# Mutations in a minibinder against Mycobacterium bovis Mb1945c

The surface covered on the UPF0098 protein Mb1945c comprised a largely hydrophobic helix near the N terminus and several loops. The 92-residue starting binder met the target helix with its helices 1 and 3, while helices 1 and 2 reached the loops. All structures and outcomes described here were computational predictions, not experimental measurements.

Target sequence: MESTVAHAFHRFALAILGLALPVALVAYGGNGDSRKAAPLAPKAAALGRSMPETPTGDVLTISSPAFADGAPIPEQYTCKGANIAPPLTWSAPFGGALVVDDPDAPREPYVHWIVIGIAPGAGSTADGETPGGGISLPNSSGQPAYTGPCPPAGTGTHHYRFTLYHLPAVPPLAGLAGTQAARVIAQAATMQARLIGTYEG

Starting binder sequence: SMAAVRAALQPFVDYLGYSFLLVELILNLAKTATKKEKKKYRKQLLNIEKDVDKAAEELLEKLKGYPEIRKRLKEIMKDPRKEFEKWRKAVQ

This is the structural model for those sequences.
């Protein structure tokens, strides 16, 4: 399959927006010189199955039933246990992404998990699940998955940031991993919420 | 009015653009994916298609007062289904 997805989008977007032309122009059909070169940039409306309007006063939130903000991460979500993603609960994200990183790593934050394309609306996960609709990108170890805290012994308490982002559009992420992908996501985001878990090696 | 039609269409077009960017990301990730990962990606493509179809159904409801536009939108939406089938096969 060689056709570009962007070309397909442009074709469908032009056809759909053409429906808003006056009925005479639409019924005439053949006389319209529709703009062929005008790209439709994706807008920040993440619509899931419907476009849920975030209620007035909504904030982006993230929490875990497994640990309170600032509290230790249970061992089962670390390299000393089952090494699976902890359960998470979030409010009404639209076009969401999740990045889990350790800013206490030596030179730059070590990225443990990157999820993009999280479905709009509030949601939750059980142990080891990826947020609904989400696609895992390669983390700092190159794995498209969660890898749990595994700090070296004697390096003190590390603070793991579970950062939920609102993304108005999917930024260019092909070929990116770890810190590079996380930076692109953070730069494209318009809102964020954060849950901190701690762990000591 | 055509302004009301445009106001209903634009959020759907924006959502379609978002959905197609996710498809493009999936297709690129699939180039180096294992067989197990490709199975997950094919399911993800199917779910994106289903969500696009549902958004189109909701748009059709908003356009109940415009039967000619509804008819033409239904015809247009046959083509994205063909594209999703091609994309799922590319992840095989």

Each mutant was made from the running best, initially the starting binder, and compared with it.

(1) P80V replaced a helix 3 proline that rested against target Phe12. What followed for predicted binding was enhancement, and the mutant became the running best. Val80 kept the same partner, while binder Tyr18 lost contact with target Ala169. Valine may have helped by restoring the backbone hydrogen bond that proline denies a helix, while remaining compact and nonpolar.

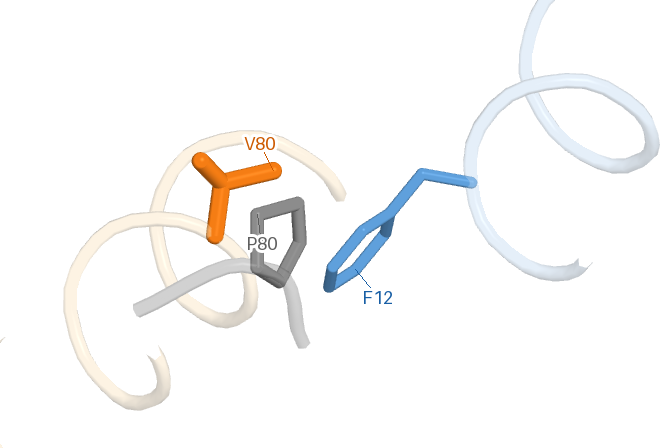
P80V beside target Phe12, with the old side chain in gray, the new one in orange and the target residue in blue. Only one of the repeated predictions is pictured each time, with dashes for its possible hydrogen bonds; the text follows the consensus of the predictions, so the two can differ.

(2) Q10V altered a helix 1 glutamine that only grazed target Leu17. With it engineered in, the target was predicted to find the binder an essentially unchanged partner, and the mutation was not kept. Val10 grazed the same leucine, probably too lightly for its added hydrophobicity to matter.

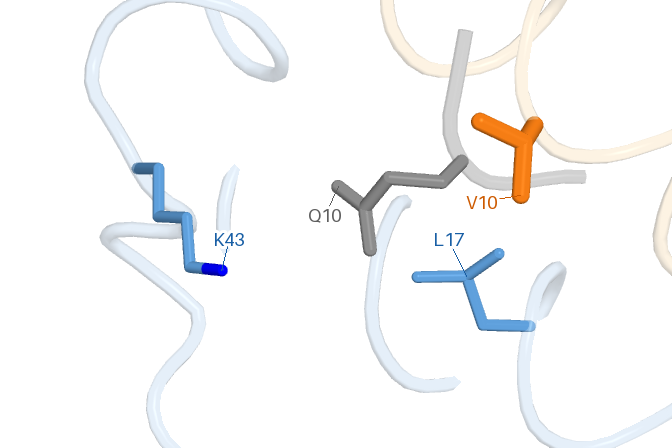
Q10V with target Leu17 and Lys43.

(3) Y15F removed the hydroxyl from a helix 1 tyrosine that had no consistent target contact in the running best. When it was introduced, the modelled complex was about as tight as before, and the running best stood. Phe15 brushed target Lys43, Ala45 and Leu47. The hydroxyl appeared dispensable in this background.

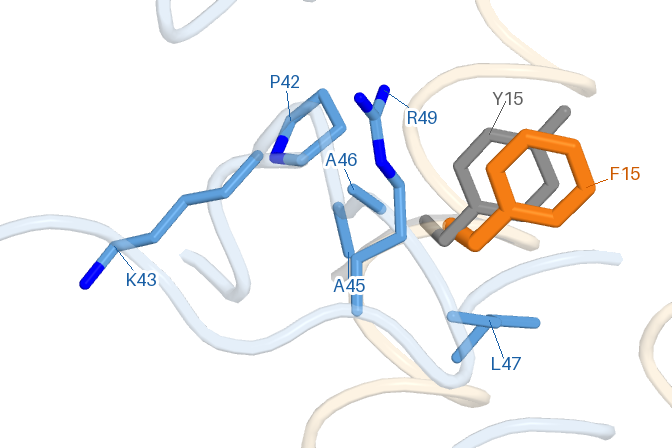
Y15F with target residues including Lys43, Ala45 and Leu47.

(4) D14E lengthened a helix 1 aspartate that lacked a regular partner on the target. The predicted consequence for binding was impairment, and Asp14 was retained. Glu14 only skimmed target Met51 and Pro168. Bringing a carboxylate toward these nonpolar residues may have been unfavorable, although such faint contacts offered little explanation.

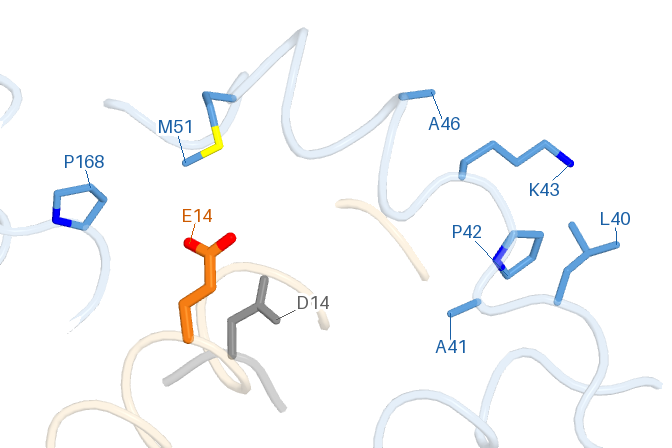
D14E with target residues including Lys43, Met51 and Pro168.

(5) M2K + G17A changed two helix 1 residues: Met2 lay against target Ala20, and Gly17 scarcely reached target Phe9. The target was expected to find this mutant neither a tighter nor a looser partner, and it was set aside. Lys2 met target Ala24 and Ala17 settled against target Phe9, but binder Leu21, Leu22 and Leu25 lost loop contacts. Gains and losses may have cancelled.

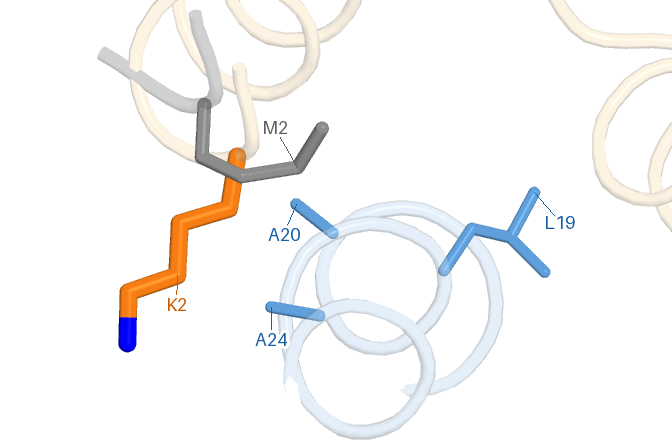
M2K with target Leu19, Ala20 and Ala24.

(6) R6V + V80W replaced Arg6 in helix 1, which contacted target Ala20, and Val80 in helix 3, which contacted target Phe12. With both introduced, the computed complex was weaker, and neither was kept. Val6 hardly reached the alanine, Trp80 stayed on the phenylalanine, and the binder shifted on the target. Either the bulk of the indole or the loss of the long arginine could have been responsible.

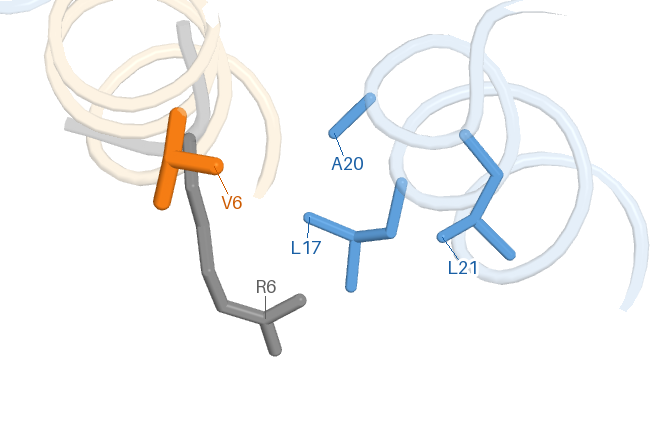
R6V with target Leu17, Ala20 and Leu21.

(7) L27I exchanged a helix 1 leucine, in marginal contact with target Val5, for its isomer. No net effect on predicted binding followed, and Leu27 remained. Ile27 touched the valine just as lightly, suggesting that side-chain branching mattered little at this edge of the interface.

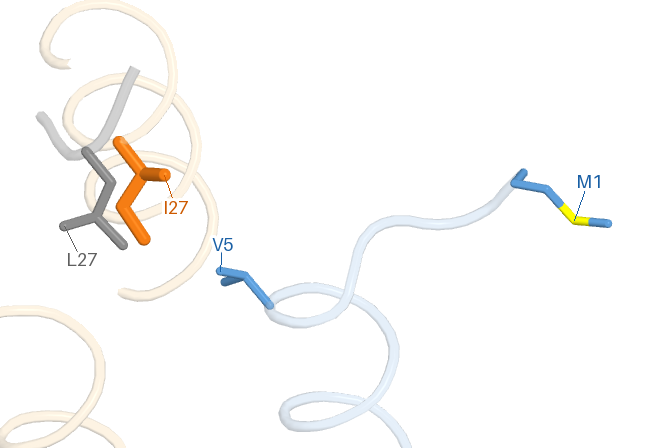
L27I with target Met1 and Val5.

(8) Y15F + Q44M altered Tyr15, which had no persistent target contact, and Gln44 in helix 2, which hydrogen-bonded to the backbone of target Gly134. By prediction, the target probably found this mutant a looser partner, and it was not carried forward. Phe15 lay against target Arg49, and Met44 traded the hydrogen bond for nonpolar contact with target Ile135. Because Y15F alone had been neutral, the lost bond was the likelier cause of any decline.

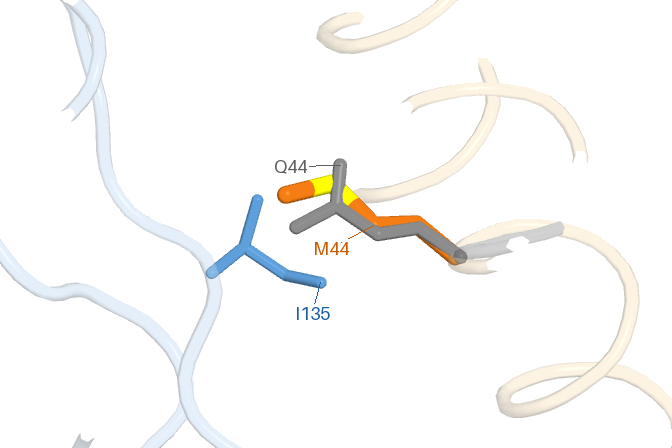
Q44M with target Ile135, the old binder superimposed on the new pose.

(9) Y15S + I76S put serines in place of Tyr15, still without a regular partner, and Ile76 in helix 3, which nestled among target Ala15, Ile16 and Leu19. When they were introduced, the predicted complex was far weaker, and both were discarded. Ser15 made no lasting contact, and Ser76 merely brushed target Phe12, Ala15 and Ile16. Loss of hydrophobic packing at position 76 was a plausible cause, though it was not separated from removal of the ring at position 15.

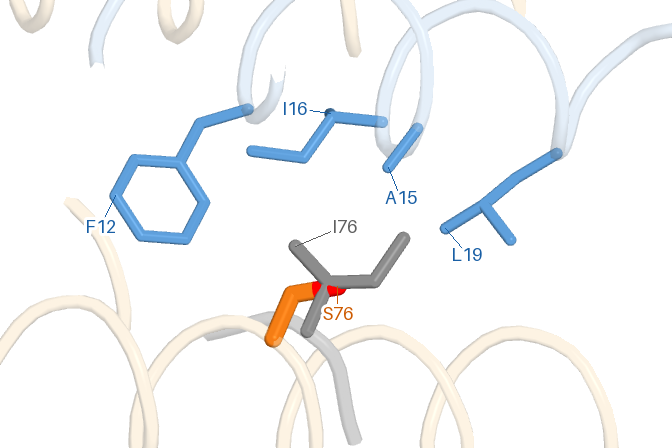
I76S with target Phe12, Ala15, Ile16 and Leu19.

(10) D79G removed a helix 3 side chain that leaned on target Phe12. The result for modelled binding was no appreciable change, and Asp79 stayed. Gly79 retained only a glancing contact with the ring. The charged aspartate had presumably contributed little against this aromatic surface.

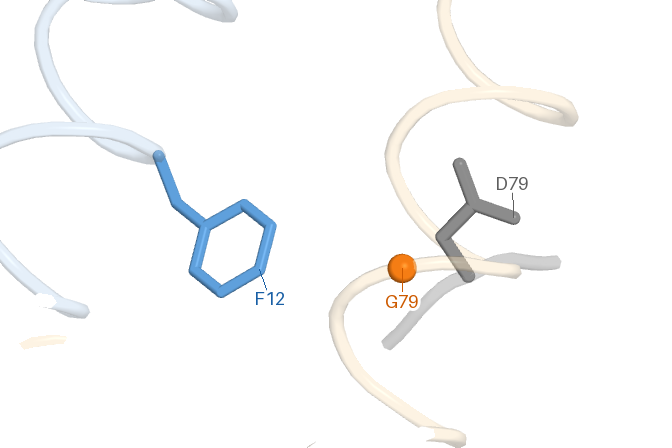
D79G with target Phe12.

(11) D14P placed proline in helix 1 at Asp14, which held no stable contact with the target. The target was predicted to find this binder a looser partner, and the mutation was dropped. Pro14 also had no partner, while binder Val5 and Leu9 lost target Ala20 and Ile16, respectively. Proline may have distorted the helix, although that would not explain the earlier setback with glutamate.

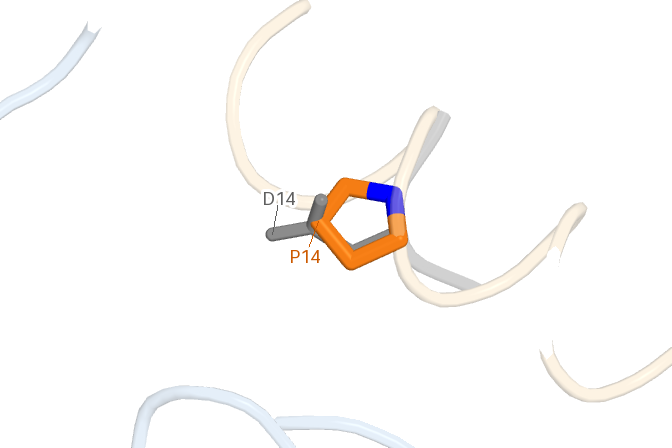
D14P, the old binder superimposed on the new pose, with no target residue near enough to be drawn.

(12) Y18H + A55K changed Tyr18 in helix 1, which rested on target Val170, and Ala55 in helix 2, which did not consistently touch the target. Once they were introduced, the modelled complex was weaker, and the running best stood. The binder moved, and His18 lay along target Gly117 through Pro120, hydrogen-bonding to the glycine backbone. Lys55 found no partner. The new contacts may not have replaced the tyrosine's packing, but an effect of the lysine could not be excluded.

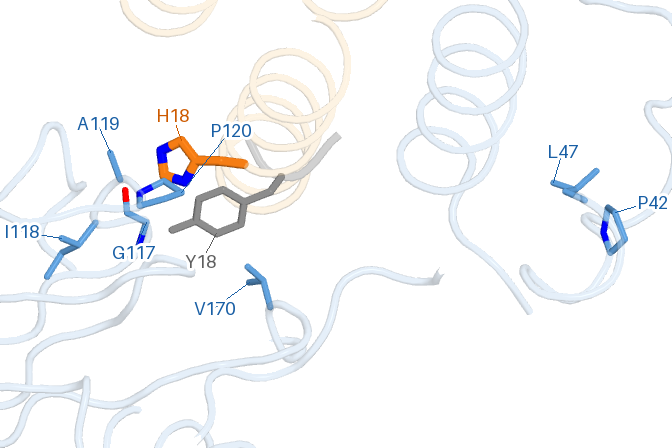
Y18H with target residues including Gly117, Ile118, Ala119, Pro120 and Val170.

(13) L21S substituted a small polar residue for a helix 1 leucine that abutted target Val170. What followed for predicted binding was a large enhancement, and the mutant became the running best. Ser21 still touched the valine and binder Leu22 now joined it, although binder Leu25 lost target Leu137. The smaller side chain may have let helix 1 sit more closely against the loop bearing that valine.

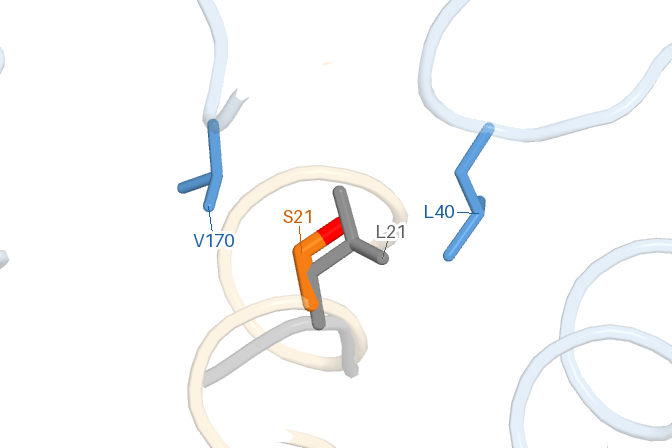
L21S with target Leu40 and Val170.

(14) D14E + Q44M replaced Asp14, again without a consistent contact, and Gln44, which hydrogen-bonded to the backbone of target Gly134. With the pair engineered in, the binder was a looser predicted partner and was not kept. Glu14 formed a salt bridge with target Lys43, while Met44 touched target Ile135 without the hydrogen bond. The salt bridge apparently did not offset the costs, which, judging from mutants 4 and 8, could have come from either mutation.

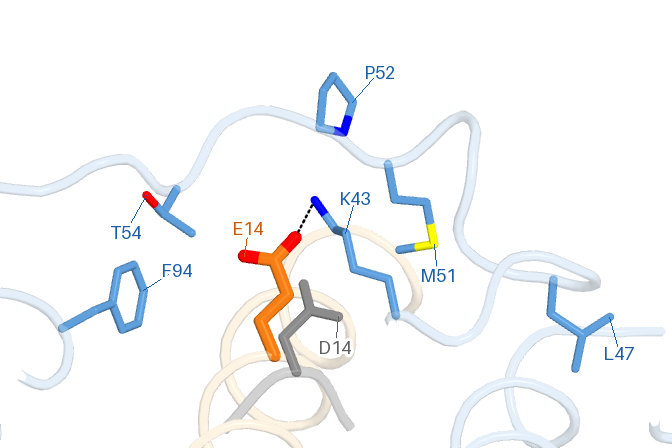
D14E with target residues including Lys43, Leu47 and Met51.

(15) Q10R + I76M altered Gln10, at the fringe of target Leu17, and Ile76, seated against target Ala15, Ile16 and Leu19. When both were introduced, the computed complex was weaker, and neither was retained. Arg10 had no regular partner, Met76 kept the isoleucine's contacts, and binder Leu22 lost target Val170. A flexible methionine or an added charge might have been costly, but the contacts did not identify a cause.

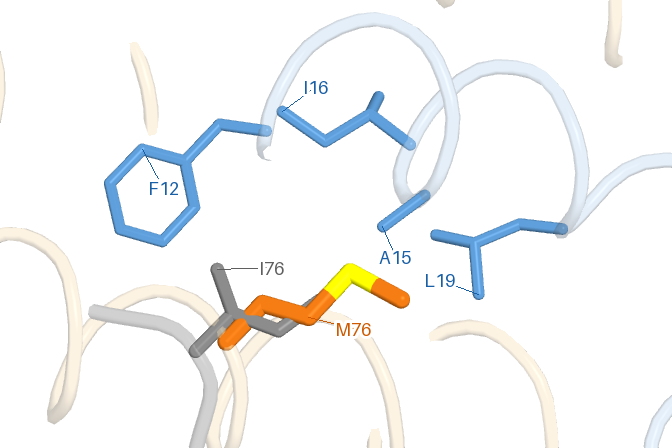
I76M with target Phe12, Ala15, Ile16 and Leu19.

(16) L73F + I76L changed two helix 3 residues: Leu73 touched target Leu19, and Ile76 touched target Ala15, Ile16 and Leu19. No net effect on binding was predicted, and the running best was unchanged. Phe73 and Leu76 preserved those contacts, suggesting that this patch accepted some variation in hydrophobic shape.

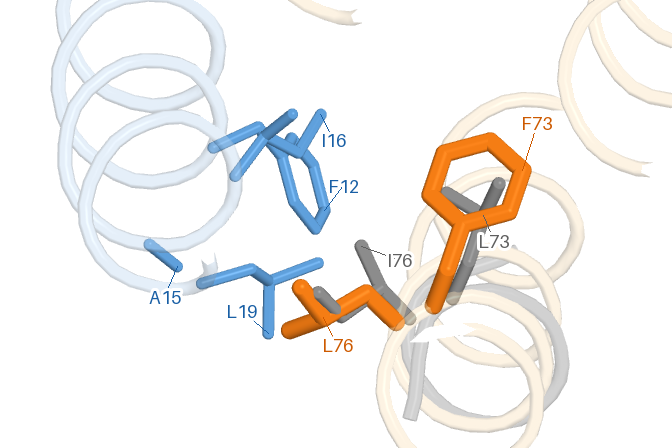
L73F + I76L with target Phe12, Ala15, Ile16 and Leu19.

(17) Q44K + A90Q replaced Gln44, hydrogen-bonded to the backbone of target Gly134, and Ala90 in helix 3, which lacked a lasting target contact. The target was predicted to find this mutant a tighter partner, and it became the running best. Lys44 hydrogen-bonded to the backbones of target Gly117 and Gly133 and lay against target Ile135, whereas Gln90 remained unengaged. The binder shifted, bringing its Tyr15 and Tyr18 onto target Phe94. Lysine's reach and ammonium group plausibly suited the loop carbonyls, although neither mutation was tested alone.

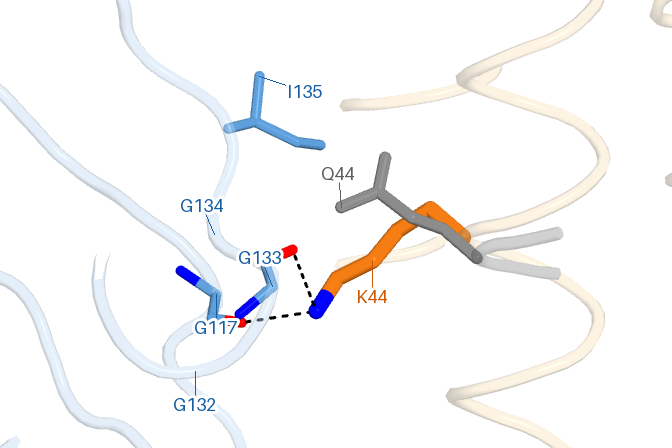
Q44K with target Gly117, Gly132, Gly133, Gly134 and Ile135.

(18) K44Q + R72Y reverted Lys44, which engaged target Gly117, Gly133 and Ile135, and replaced Arg72 in helix 3, which lay against target Leu19. With these introduced, the modelled complex was weaker, and the mutant was set aside. Gln44 bonded to the backbone of target Gly134 again, and Tyr72 touched target Leu19 and Val26. The binder moved, and its Tyr15 and Tyr18 left target Phe94. This reversal, with Gln90 still present, was consistent with a role for Lys44, but R72Y may also have contributed.

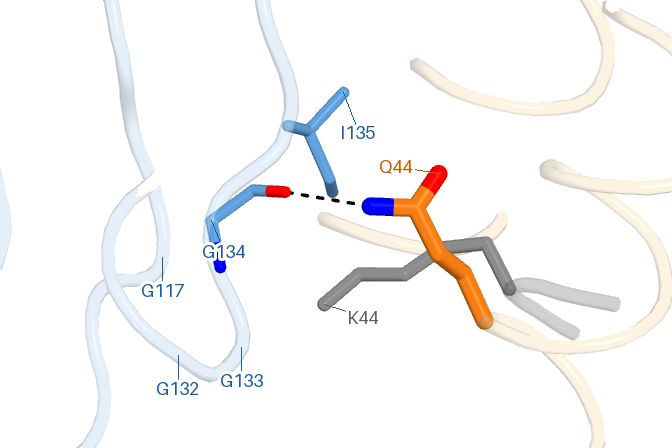
K44Q with target Gly117, Gly132, Gly133, Gly134 and Ile135.

The best design overall was mutant 17, which carried L21S + Q44K + P80V + A90Q. It was predicted to bind far better than the starting binder, and its interface was modelled with confidence.

Final binder sequence: SMAAVRAALQPFVDYLGYSFSLVELILNLAKTATKKEKKKYRKKLLNIEKDVDKAAEELLEKLKGYPEIRKRLKEIMKDVRKEFEKWRKQVQ

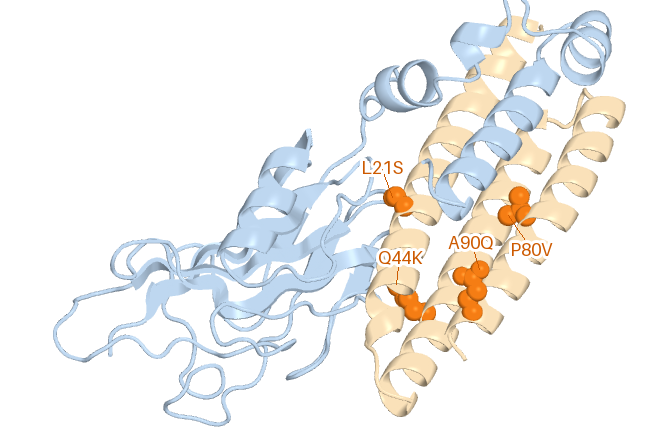
The whole final complex, with the target in pale blue, the binder in pale orange and side chains that differ from the start as orange spheres.

Against the target helix, the predictions favored a broad hydrophobic face. Binder Leu9, Phe12, Val13, Leu16 and Phe20 covered the stretch from target Val5 to Leu17, while binder Ile76 and Val80 flanked target Phe12. Position 80 did better with valine than with proline, and position 76 accepted isoleucine or, alongside Phe73, leucine.

At the target loops, the predictions favored a mixture of packing and backbone hydrogen bonds. Position 21 was best served by the small serine, which in the final model bonded to the backbone of target Val170, with aromatic Tyr18 and aliphatic Leu22 and Leu25 of the binder gathered around that valine. Position 44 appeared to need a hydrogen-bond donor for the target's loop glycines, and lysine, introduced with Gln90, fared best.

The predictions argued against glutamate or proline at binder position 14 and a bulky leucine at 21. With less certainty, because the mutations came in pairs, they also disfavored methionine at 44, serine or methionine at 76, histidine at 18 and tryptophan at 80. Single substitutions at positions 10, 15, 27 and 79 offered no predicted gain.